# Mutations at a nanobody interface with nicotinic acid mononucleotide adenyltransferase

The binder covered a surface built mainly from β-strands and their connecting loops, where aromatic and aliphatic side chains lay among polar and charged ones. The target was nicotinic acid mononucleotide adenyltransferase from Robiginitalea, and the binder was a nanobody that used all three complementarity-determining regions (CDRs) and part of its framework.

Target sequence: MKRLILILLIVPGLMLAQQKRDAKLLEDENLIQAVYYHPNGEISQVGTFNLQGQLHGDWISYSENGEKLSMGSYLNGEKDGKWFFWDKGILREVDYEKNLIASVQEWKEGTRLAVNR

Starting nanobody: QVQLQESGGGLVQPGGSLRLSCAASGDIDGAFFTGWYRQAPGHQRELVAVKLEDDQELYTESVKGRFTISRDNARKMVYLQMNSLKPEDTAVYYCNAIEIDFEFIGPTSYTYWGQGTQVTVSS

Structure prediction before any mutation:
Amino acid sequence: MKRLILILLIVPGLMLAQQKRDAKLLEDENLIQAVYYHPNGEISQVGTFNLQGQLHGDWISYSENGEKLSMGSYLNGEKDGKWFFWDKGILREVDYEKNLIASVQEWKEGTRLAVNR
Amino acid sequence: QVQLQESGGGLVQPGGSLRLSCAASGDIDGAFFTGWYRQAPGHQRELVAVKLEDDQELYTESVKGRFTISRDNARKMVYLQMNSLKPEDTAVYYCNAIEIDFEFIGPTSYTYWGQGTQVTVSS
Repeated sequence: MKRLILILLIVPGLMLAQQKRDAKLLEDENLIQAVYYHPNGEISQVGTFNLQGQLHGDWISYSENGEKLSMGSYLNGEKDGKWFFWDKGILREVDYEKNLIASVQEWKEGTRLAVNR
Repeated sequence: QVQLQESGGGLVQPGGSLRLSCAASGDIDGAFFTGWYRQAPGHQRELVAVKLEDDQELYTESVKGRFTISRDNARKMVYLQMNSLKPEDTAVYYCNAIEIDFEFIGPTSYTYWGQGTQVTVSS
């Protein structure tokens, strides 16, 4: 009796698909700057950490084509202040306070859309 | 999950040496950097040393020239060589690991701490 043996595909490429990074210690500012890359070599994320390793300062993310996807700041690991997200022609502005959304505003082609909470 | 275990602490005379080890278990390969921190009774936890994967390191001023941080990424180990120890180095020493998760809404970081290892420097 011949049976098709389902071979579990072990995908070692998961380790090879890890995002590469460059990091630089900014001693005068007590920050660690980091740049992360897409698999195609384009920049994916740029930002800083404090010396405790928490997200801190300005962060920007990019698509594989170099388009901004998000931009905003962290304060000691928590989103703080105004954030911008770009998705399918819509700009979403989000005001954060300690990671909590305080307000949301959306725009399309310079025209304000309904406010989402 | 990431778990950290410090070891190598103990009682030592002034001028002596200790080597602390931090063993990591679980999926720590995504950790961006690892450092050593210490906390004396009645004080806040303070930075001792940070080491990036290259040769970039930072030490708090009071330990420069006496302490050396090193990493063995293959064994998932971080070390702190402490030479010329002084009574003011007495503290519980901790290592940390940071896990970063990238989301469309920006990254999220998680900090893991070990249980600590006591270093006591006394005459």

Every structure and outcome described here came from computation, and none was measured in an assay. Each variant was made from the best design so far, called the template, and compared with it. Mutations were always in the binder, and numbering ran sequentially along each chain rather than by an antibody scheme.

## CDR1 and CDR2 around target Arg21

Glu53→Ser replaced a CDR2 residue that formed a salt bridge with target Arg21. The mutation was predicted to be deleterious. Ser53 made no lasting contact, the binder shifted, and its Leu58 left target Glu27 and Leu51. The charge pair probably helped to position CDR2.

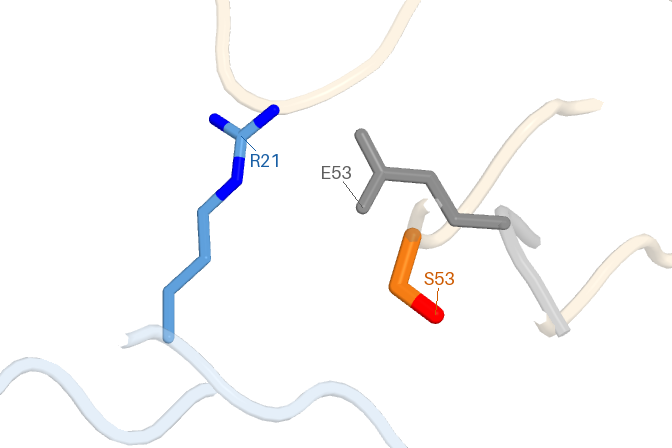
Glu53→Ser beside target Arg21, with the old side chain in gray, the new one in orange and the target in blue. Each close-up shows one of several predicted models, with close polar atoms joined by dashes; a bond that most other predictions lack is treated as absent in the text.

Leu52→Phe enlarged a CDR2 side chain that rested against target Ala23, Lys24, Leu25 and Ile32. The modelled interaction got weaker. In a shifted pose, Phe52 only grazed Ile32, suggesting that the rigid ring could not fit where leucine had.

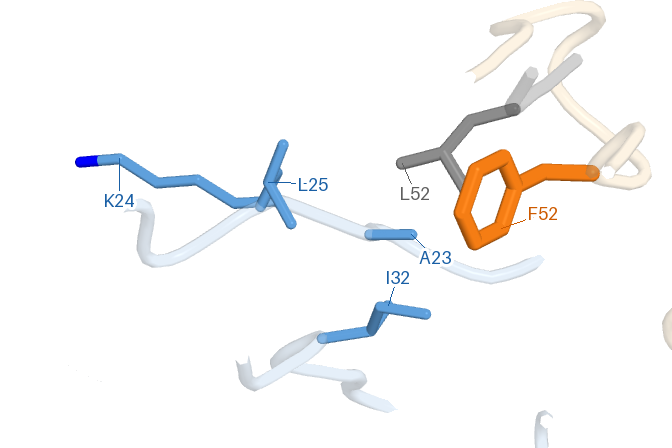
Leu52→Phe with target Ala23, Lys24, Leu25 and Ile32.

In CDR1, Phe32→Gln exchanged a ring lying against target Arg21 for an amide. This was expected to hurt. Gln32 hydrogen-bonded to the same arginine, but the pose moved, and the bond apparently did not make up for the aromatic packing.

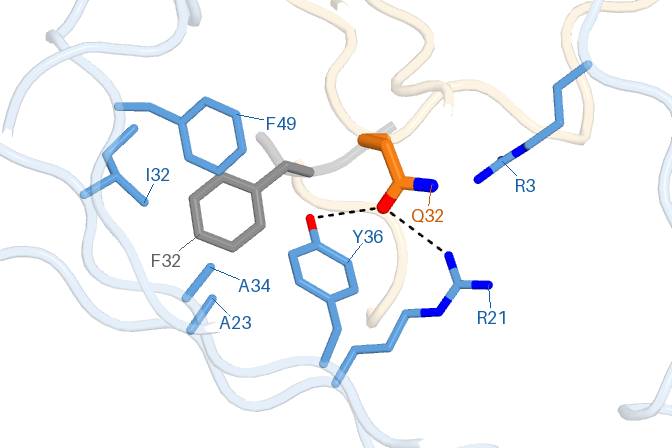
Phe32→Gln among target residues including Arg21, Ala23, Tyr36 and Phe49.

## CDR3 and the surface around target Tyr74

Pro107→Leu altered a residue that packed against target Leu55, Trp59 and Tyr74 and made a backbone hydrogen bond to Tyr74. It was predicted to be severely damaging. The binder could no longer be placed reliably, possibly because the site had too little room for leucine.

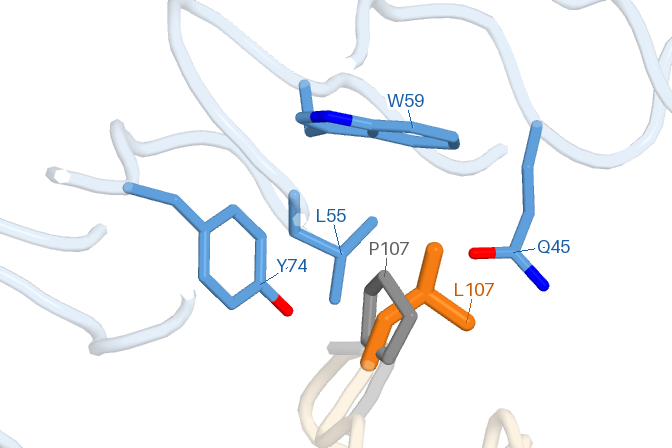
Pro107→Leu with target Gln45, Leu55, Trp59 and Tyr74.

Gln56→Tyr, Ile98→Tyr, Phe102→Ser and Pro107→Met were made together. Gln56 had hydrogen-bonded to the backbone of target Ala23 and Leu25, Ile98 had touched target Gly53, Phe102 had covered target Tyr36 and Gln45, and Pro107 had occupied the site just described. The combination was predicted to be strongly deleterious. No dependable pose emerged, and the loss could not be assigned to any one mutation.

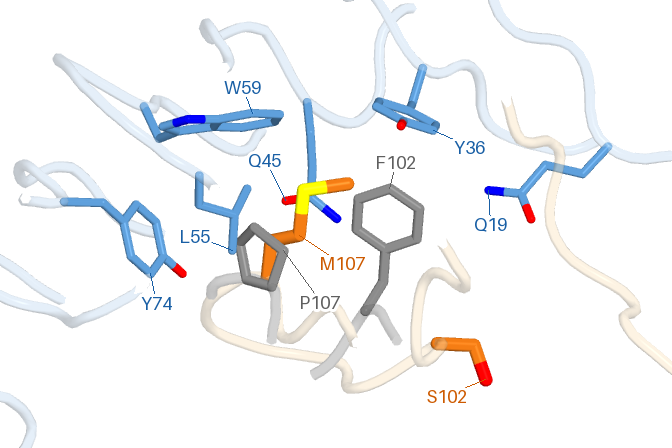
Pro107→Met and Phe102→Ser near target Tyr36, Gln45, Leu55, Trp59 and Tyr74.

Phe104→Asn removed a ring that only skimmed target Ser70 and Phe85. The change was predicted to be neutral, and the template was retained. Asn104 stayed at the fringe of the same residues and target Leu69, so neither side chain seemed to contribute much in this loop.

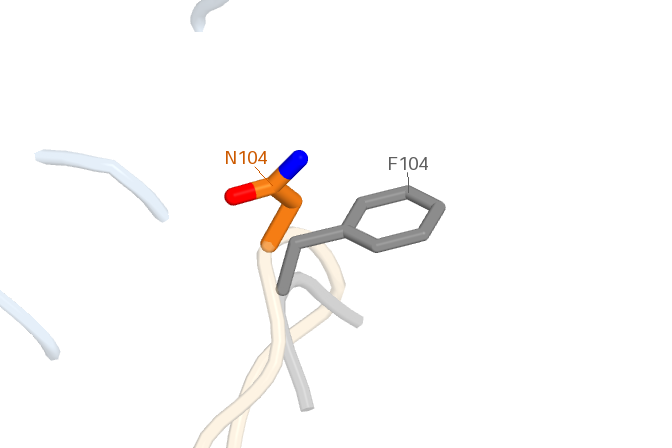
Phe104→Asn, with no target residue close enough to be drawn.

Pro107→Asp put a carboxylate where proline had met target Leu55, Trp59 and Tyr74. The modelled interaction became much weaker, and the binding geometry was left uncertain. Burying a charge among these largely nonpolar side chains was probably costly.

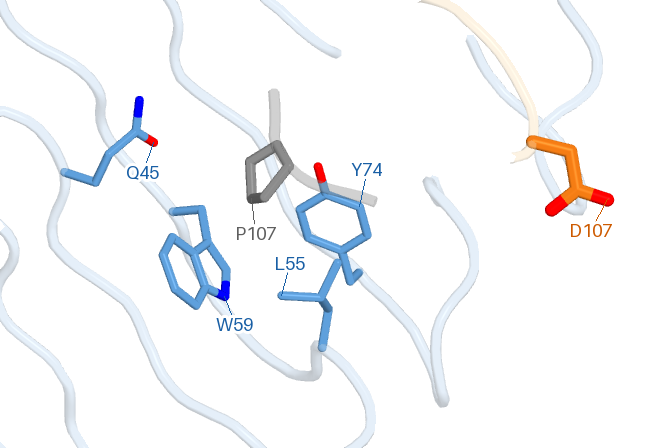
Pro107→Asp laid onto the template's pose, with target Gln45, Leu55, Trp59 and Tyr74.

Gly106→Met added a side chain at a position in marginal contact with target Tyr74. It was predicted to be beneficial, and the variant became the template. Met106 reached target Lys79, Trp83 and Phe85, and new backbone hydrogen bonds joined binder Gly30 to target Arg21 and binder Ile105 to target Ser61. Covering this hydrophobic patch probably outweighed the loss of contact between binder Pro107 and target Tyr74.

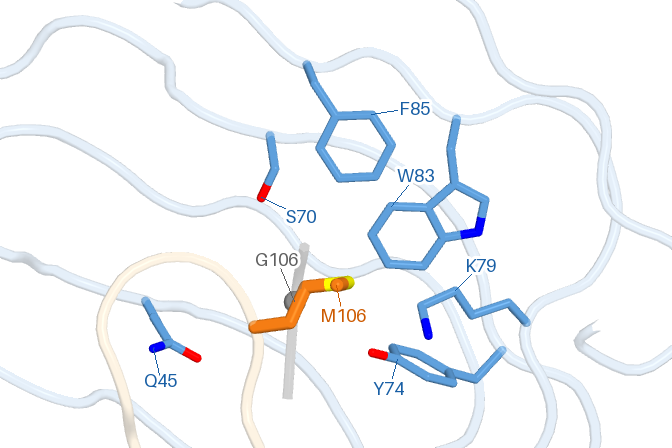
Gly106→Met with target Tyr74, Lys79, Trp83 and Phe85 among the residues drawn.

## CDR1 and CDR2 near target Leu25 and Ile32

Phe33→Tyr added a hydroxyl to a CDR1 ring that had packed against target Ile32 and Gly53 in the starting design. The mutation was expected to hurt badly. Without a reliable pose the cause remained unclear, although the hydroxyl may have lacked space or a hydrogen-bond partner.

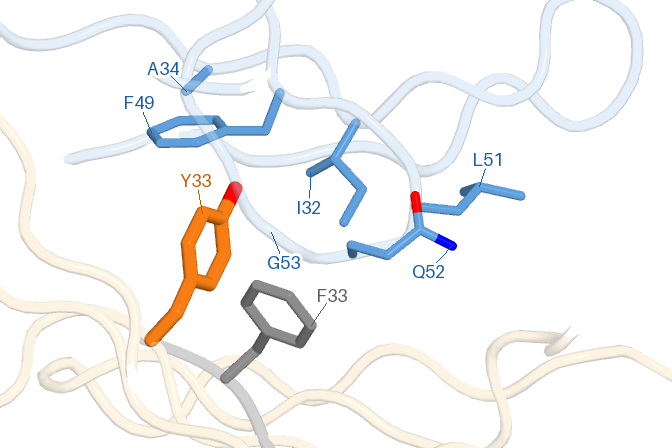
Phe33→Tyr near target Ile32, Phe49, Leu51 and Gly53.

Gln56→Ile removed the CDR2 amide that bonded to the backbone of target Ala23 and Leu25. This was predicted to be damaging. The binder moved, setting Ile56 against target Arg21, Asp22 and Ala23, while CDR1 lost contacts with Arg21. A new salt bridge from binder Asp55 to that arginine apparently could not replace hydrogen bonds that an isoleucine side chain was unable to make.

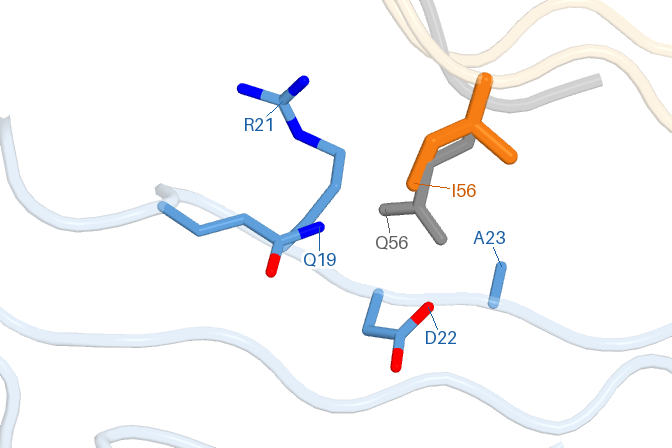
Gln56→Ile, with the old binder laid onto the new pose beside target Gln19, Arg21, Asp22 and Ala23.

## The CDR3 tip between target Gln45 and Phe85

Pro107→Ile changed a residue that now rested on target Leu55 and Trp59. The modelled interaction weakened. Ile107 kept those contacts, reached target Gln45 and made a backbone hydrogen bond to target Tyr74, but CDR1 lost contacts with target Arg21, Ala23 and Ala34. The extra bulk may have been accommodated at the expense of that loop.

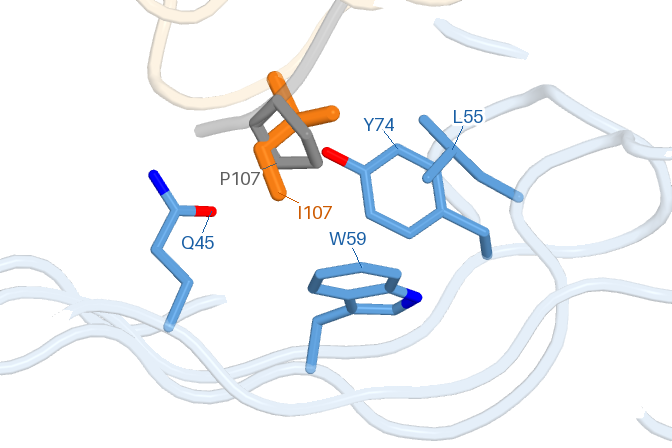
Pro107→Ile with target Gln45, Leu55, Trp59 and Tyr74.

Met106→Tyr placed a ring where methionine lay on target Lys79, Trp83 and Phe85. It was predicted to be advantageous and was carried forward. Tyr106 kept the same partners, and binder Pro107 regained its packing and backbone hydrogen bond with target Tyr74. A flat ring probably suited the aromatic patch while letting the neighboring backbone settle.

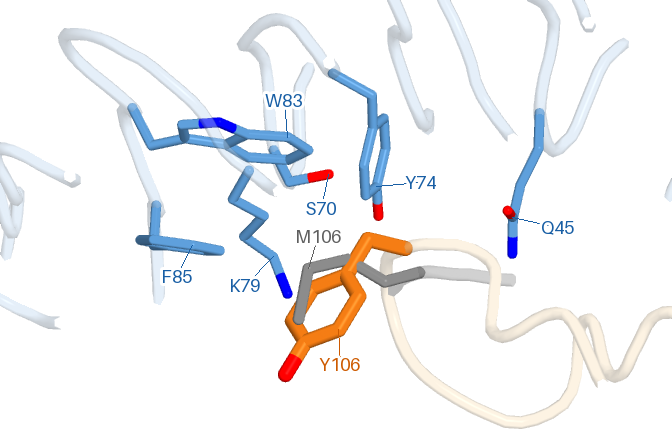
Met106→Tyr near target Tyr74, Lys79, Trp83 and Phe85.

Phe104→Arg introduced a charge at a residue whose backbone now hydrogen-bonded to target Gln45. The mutation was expected to hurt. Arg104 lost that bond and only brushed Gln45, so it seemed to disturb the loop without finding a partner for its charge.

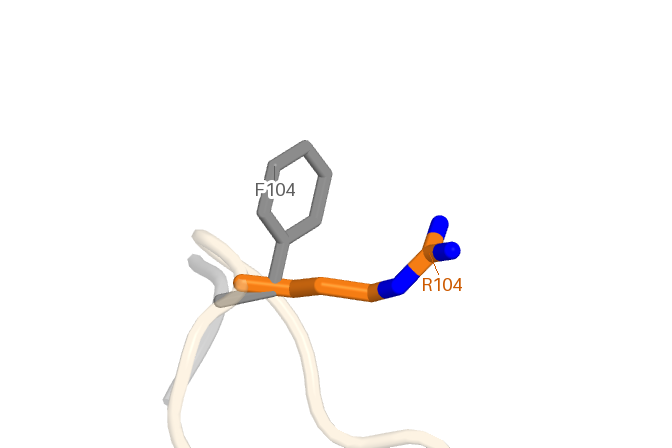
Phe104→Arg, with no target residue within drawing distance.

## The CDR loops across the target's strands

Ala31→Leu, Phe32→Leu, Gln56→Asp and Phe102→Ile were combined. Ala31 had grazed target Arg21, and Phe32 had contacted target Arg21, Ala23, Ala34 and Phe49. Gln56 had bonded to the target backbone, while Phe102 had met target Tyr36, Gln45 and Trp59. The variant was predicted to be deleterious. Leu31 gained a backbone hydrogen bond to Arg21, but Leu32 retained only Arg21, Asp56 lost the backbone bonds, and Ile102 fell short of Trp59. Any of these losses could have contributed.

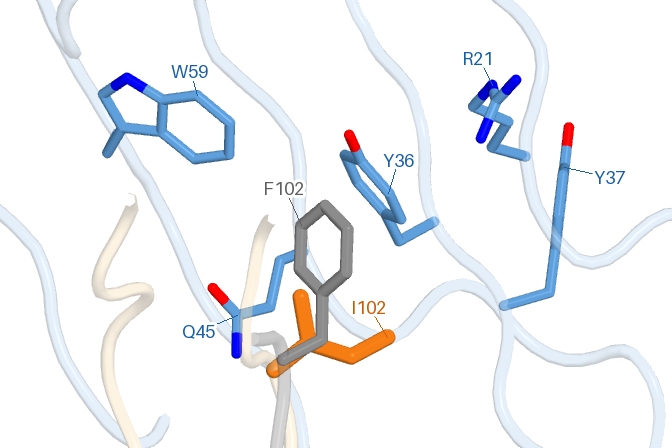
Phe102→Ile with target residues including Tyr36, Gln45 and Trp59.

Another variant carried Leu58→Val, Phe102→Met, Tyr106→Gln and Ser109→Asn. Leu58 had packed against target Leu25, Glu27 and Leu51, and Ser109 against target Leu55, while the rings at 102 and 106 had covered the patches at target Tyr36 and Trp83. The modelled interaction got far weaker. In an altered pose, Val58 kept only Leu25, Met102 moved to target Ser44, and Gln106 kept only target Phe85, although Asn109 hydrogen-bonded to target Gln45. The combined loss of nonpolar packing was a plausible cause.

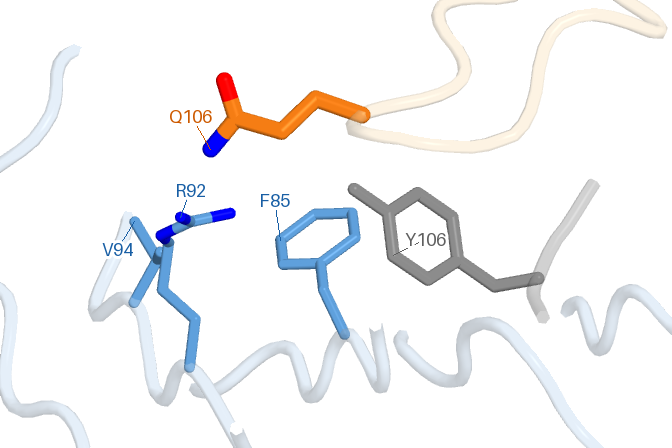
Tyr106→Gln, with the old binder laid onto the new pose beside target Phe85, Arg92 and Val94.

Phe102→Leu, Phe104→Arg, Ile105→Tyr and Pro107→Ala all fell within CDR3. Phe102 had contacted target Tyr36, Gln45 and Trp59, and the Phe104 backbone had bonded to Gln45. Ile105 had lain on target Leu69, Ser70 and Phe85, and Pro107 on target Leu55, Trp59 and Tyr74. The set was predicted to be strongly beneficial and became the template.

Leu102 still packed against Tyr36 and Gln45. Arg104 formed a salt bridge with target Glu64 and a backbone hydrogen bond to target Ser61, while Tyr105 kept isoleucine's packing and added a hydrogen bond to target Asp87. Ala107 retained Leu55 and the backbone bond to Tyr74, and the backbones of binder Glu103 and Tyr106 bonded to Gln45, although CDR1 lost some contacts. Because Phe104→Arg alone had been expected to hurt, the accompanying mutations probably allowed it to reach Glu64. No single mutation could be credited with the gain.

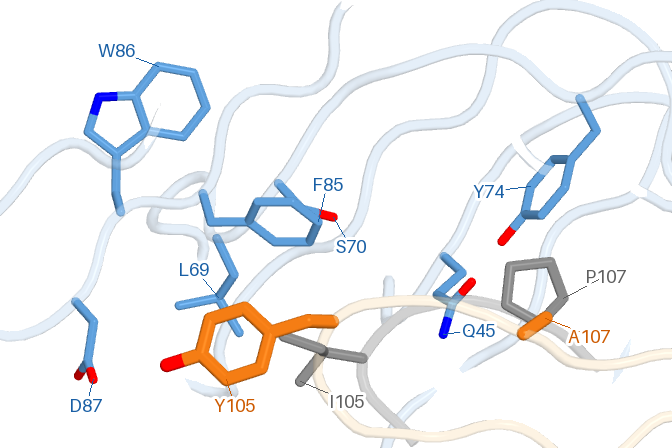
Ile105→Tyr and Pro107→Ala near target Gln45, Leu69, Ser70, Tyr74, Phe85 and Asp87.

Phe32→Leu, Phe33→Leu, Ile100→Leu and Ser109→Thr spanned CDR1 and CDR3. Phe32 had rested on target Arg21, which Phe33 only brushed, while Ile100 had touched target Phe49 and Ser109 target Leu55. Together the mutations were predicted to be highly damaging. Leu100 and Thr109 kept their partners, but Leu32 made only glancing contacts, Leu33 made none consistently, and CDR2 lost contacts with target Leu25 and Ile32. The CDR1 rings may have supported the neighboring loop, though this variant did not isolate them.

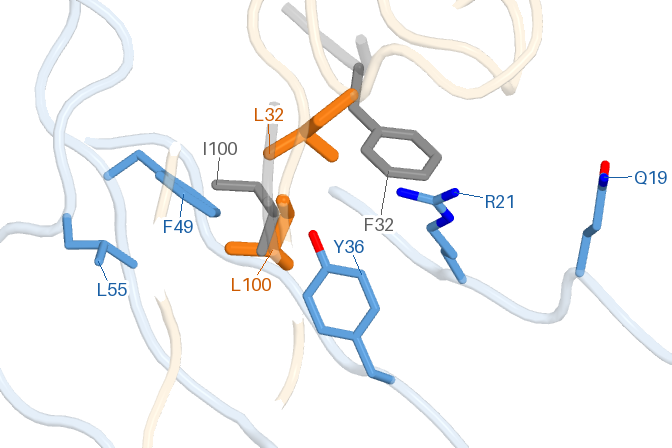
Phe32→Leu and Ile100→Leu with target Gln19, Arg21, Tyr36, Phe49 and Leu55.

## The CDR3 flanks near target Leu55

Ala107→Thr enlarged a residue that touched target Leu55 and bonded through its backbone to target Tyr74. The modelled interaction grew weaker. Thr107 kept both contacts, hydrogen-bonded to target Gln45 and reached target Trp59. These contacts did not explain the result, although it agreed with a preference for a compact residue here.

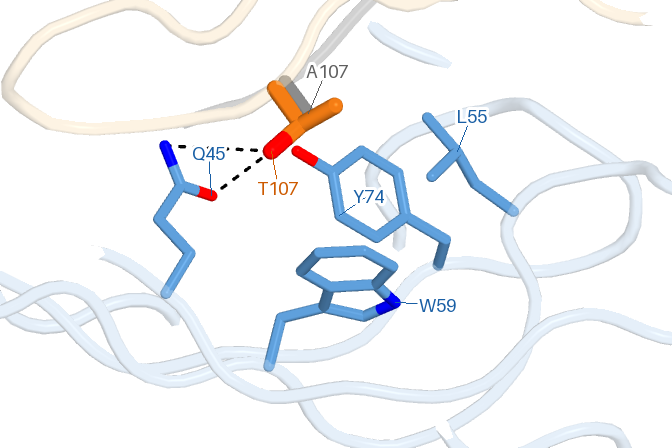
Ala107→Thr with target Gln45, Leu55, Trp59 and Tyr74.

Ile98→Asn, Tyr105→Asn, Thr108→Val and Ser109→Leu were introduced together. Ile98 had contacted target Gly53, and Tyr105 target Leu69, Ser70, Phe85 and Asp87. Ser109 had packed against target Leu55, which Thr108 scarcely reached. The variant was expected to hurt greatly. Asn105 still bonded to Asp87 but lacked the ring's packing, Asn98 and Leu109 met target Phe49, and Val108 grazed target Gln45. The binder was displaced, losing CDR2 contacts and the hydrogen bond from its framework Tyr37 to the backbone of target Leu51. The CDR3 changes thus appeared to unsettle distant parts of the interface.

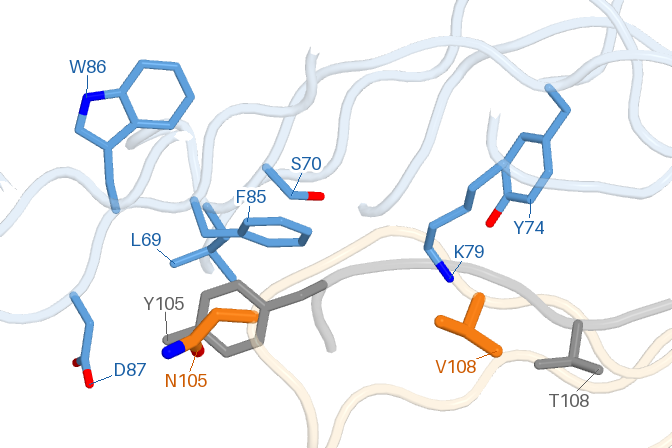
Tyr105→Asn and Thr108→Val with target residues including Leu69, Ser70, Tyr74, Phe85 and Asp87.

## The whole interface

The best design carried Phe102→Leu, Phe104→Arg, Ile105→Tyr, Gly106→Tyr (by way of methionine) and Pro107→Ala. Its interface was predicted with confidence, and its modelled interaction was much stronger than that of the starting nanobody.

Final nanobody: QVQLQESGGGLVQPGGSLRLSCAASGDIDGAFFTGWYRQAPGHQRELVAVKLEDDQELYTESVKGRFTISRDNARKMVYLQMNSLKPEDTAVYYCNAIEIDLERYYATSYTYWGQGTQVTVSS

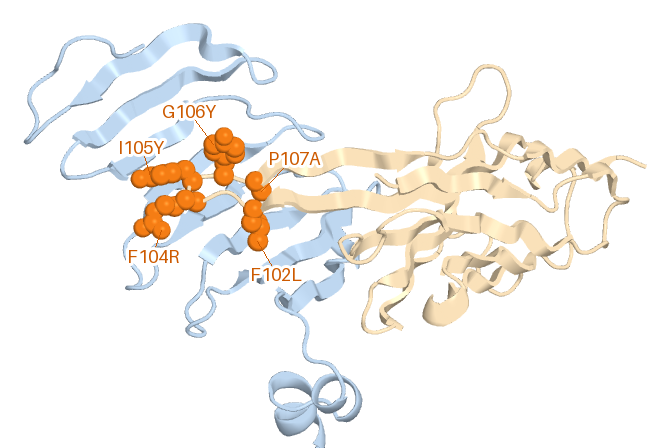
The final complex, with the target in pale blue, the binder in pale orange and side chains that differ from the start as orange spheres.

The predictions favored a binder that preserved its original CDR1 and CDR2 contacts. That meant phenylalanines at 32 and 33, leucine at 52 against target Leu25 and Ile32, an acid at 53 for target Arg21, and glutamine at 56 for the exposed target backbone. Binder Tyr37, Leu47 and Leu58 engaged target Leu51, and binder Ile98, Ile100 and Ser109 covered the adjacent surface, although none of these six was mutated alone.

In CDR3, the clearest single-position preference was for a large side chain at 106, best of those tried a tyrosine, against target Lys79, Trp83 and Phe85. Leucine at 102, arginine at 104 facing target Glu64, tyrosine at 105 reaching target Asp87, and alanine at 107 were favored as a set. The predictions argued against bulky, β-branched or acidic residues at 107, a ring at 52, an added hydroxyl at 33, removal of the polar anchors at 53 and 56, and arginine at 104 without the accompanying loop mutations.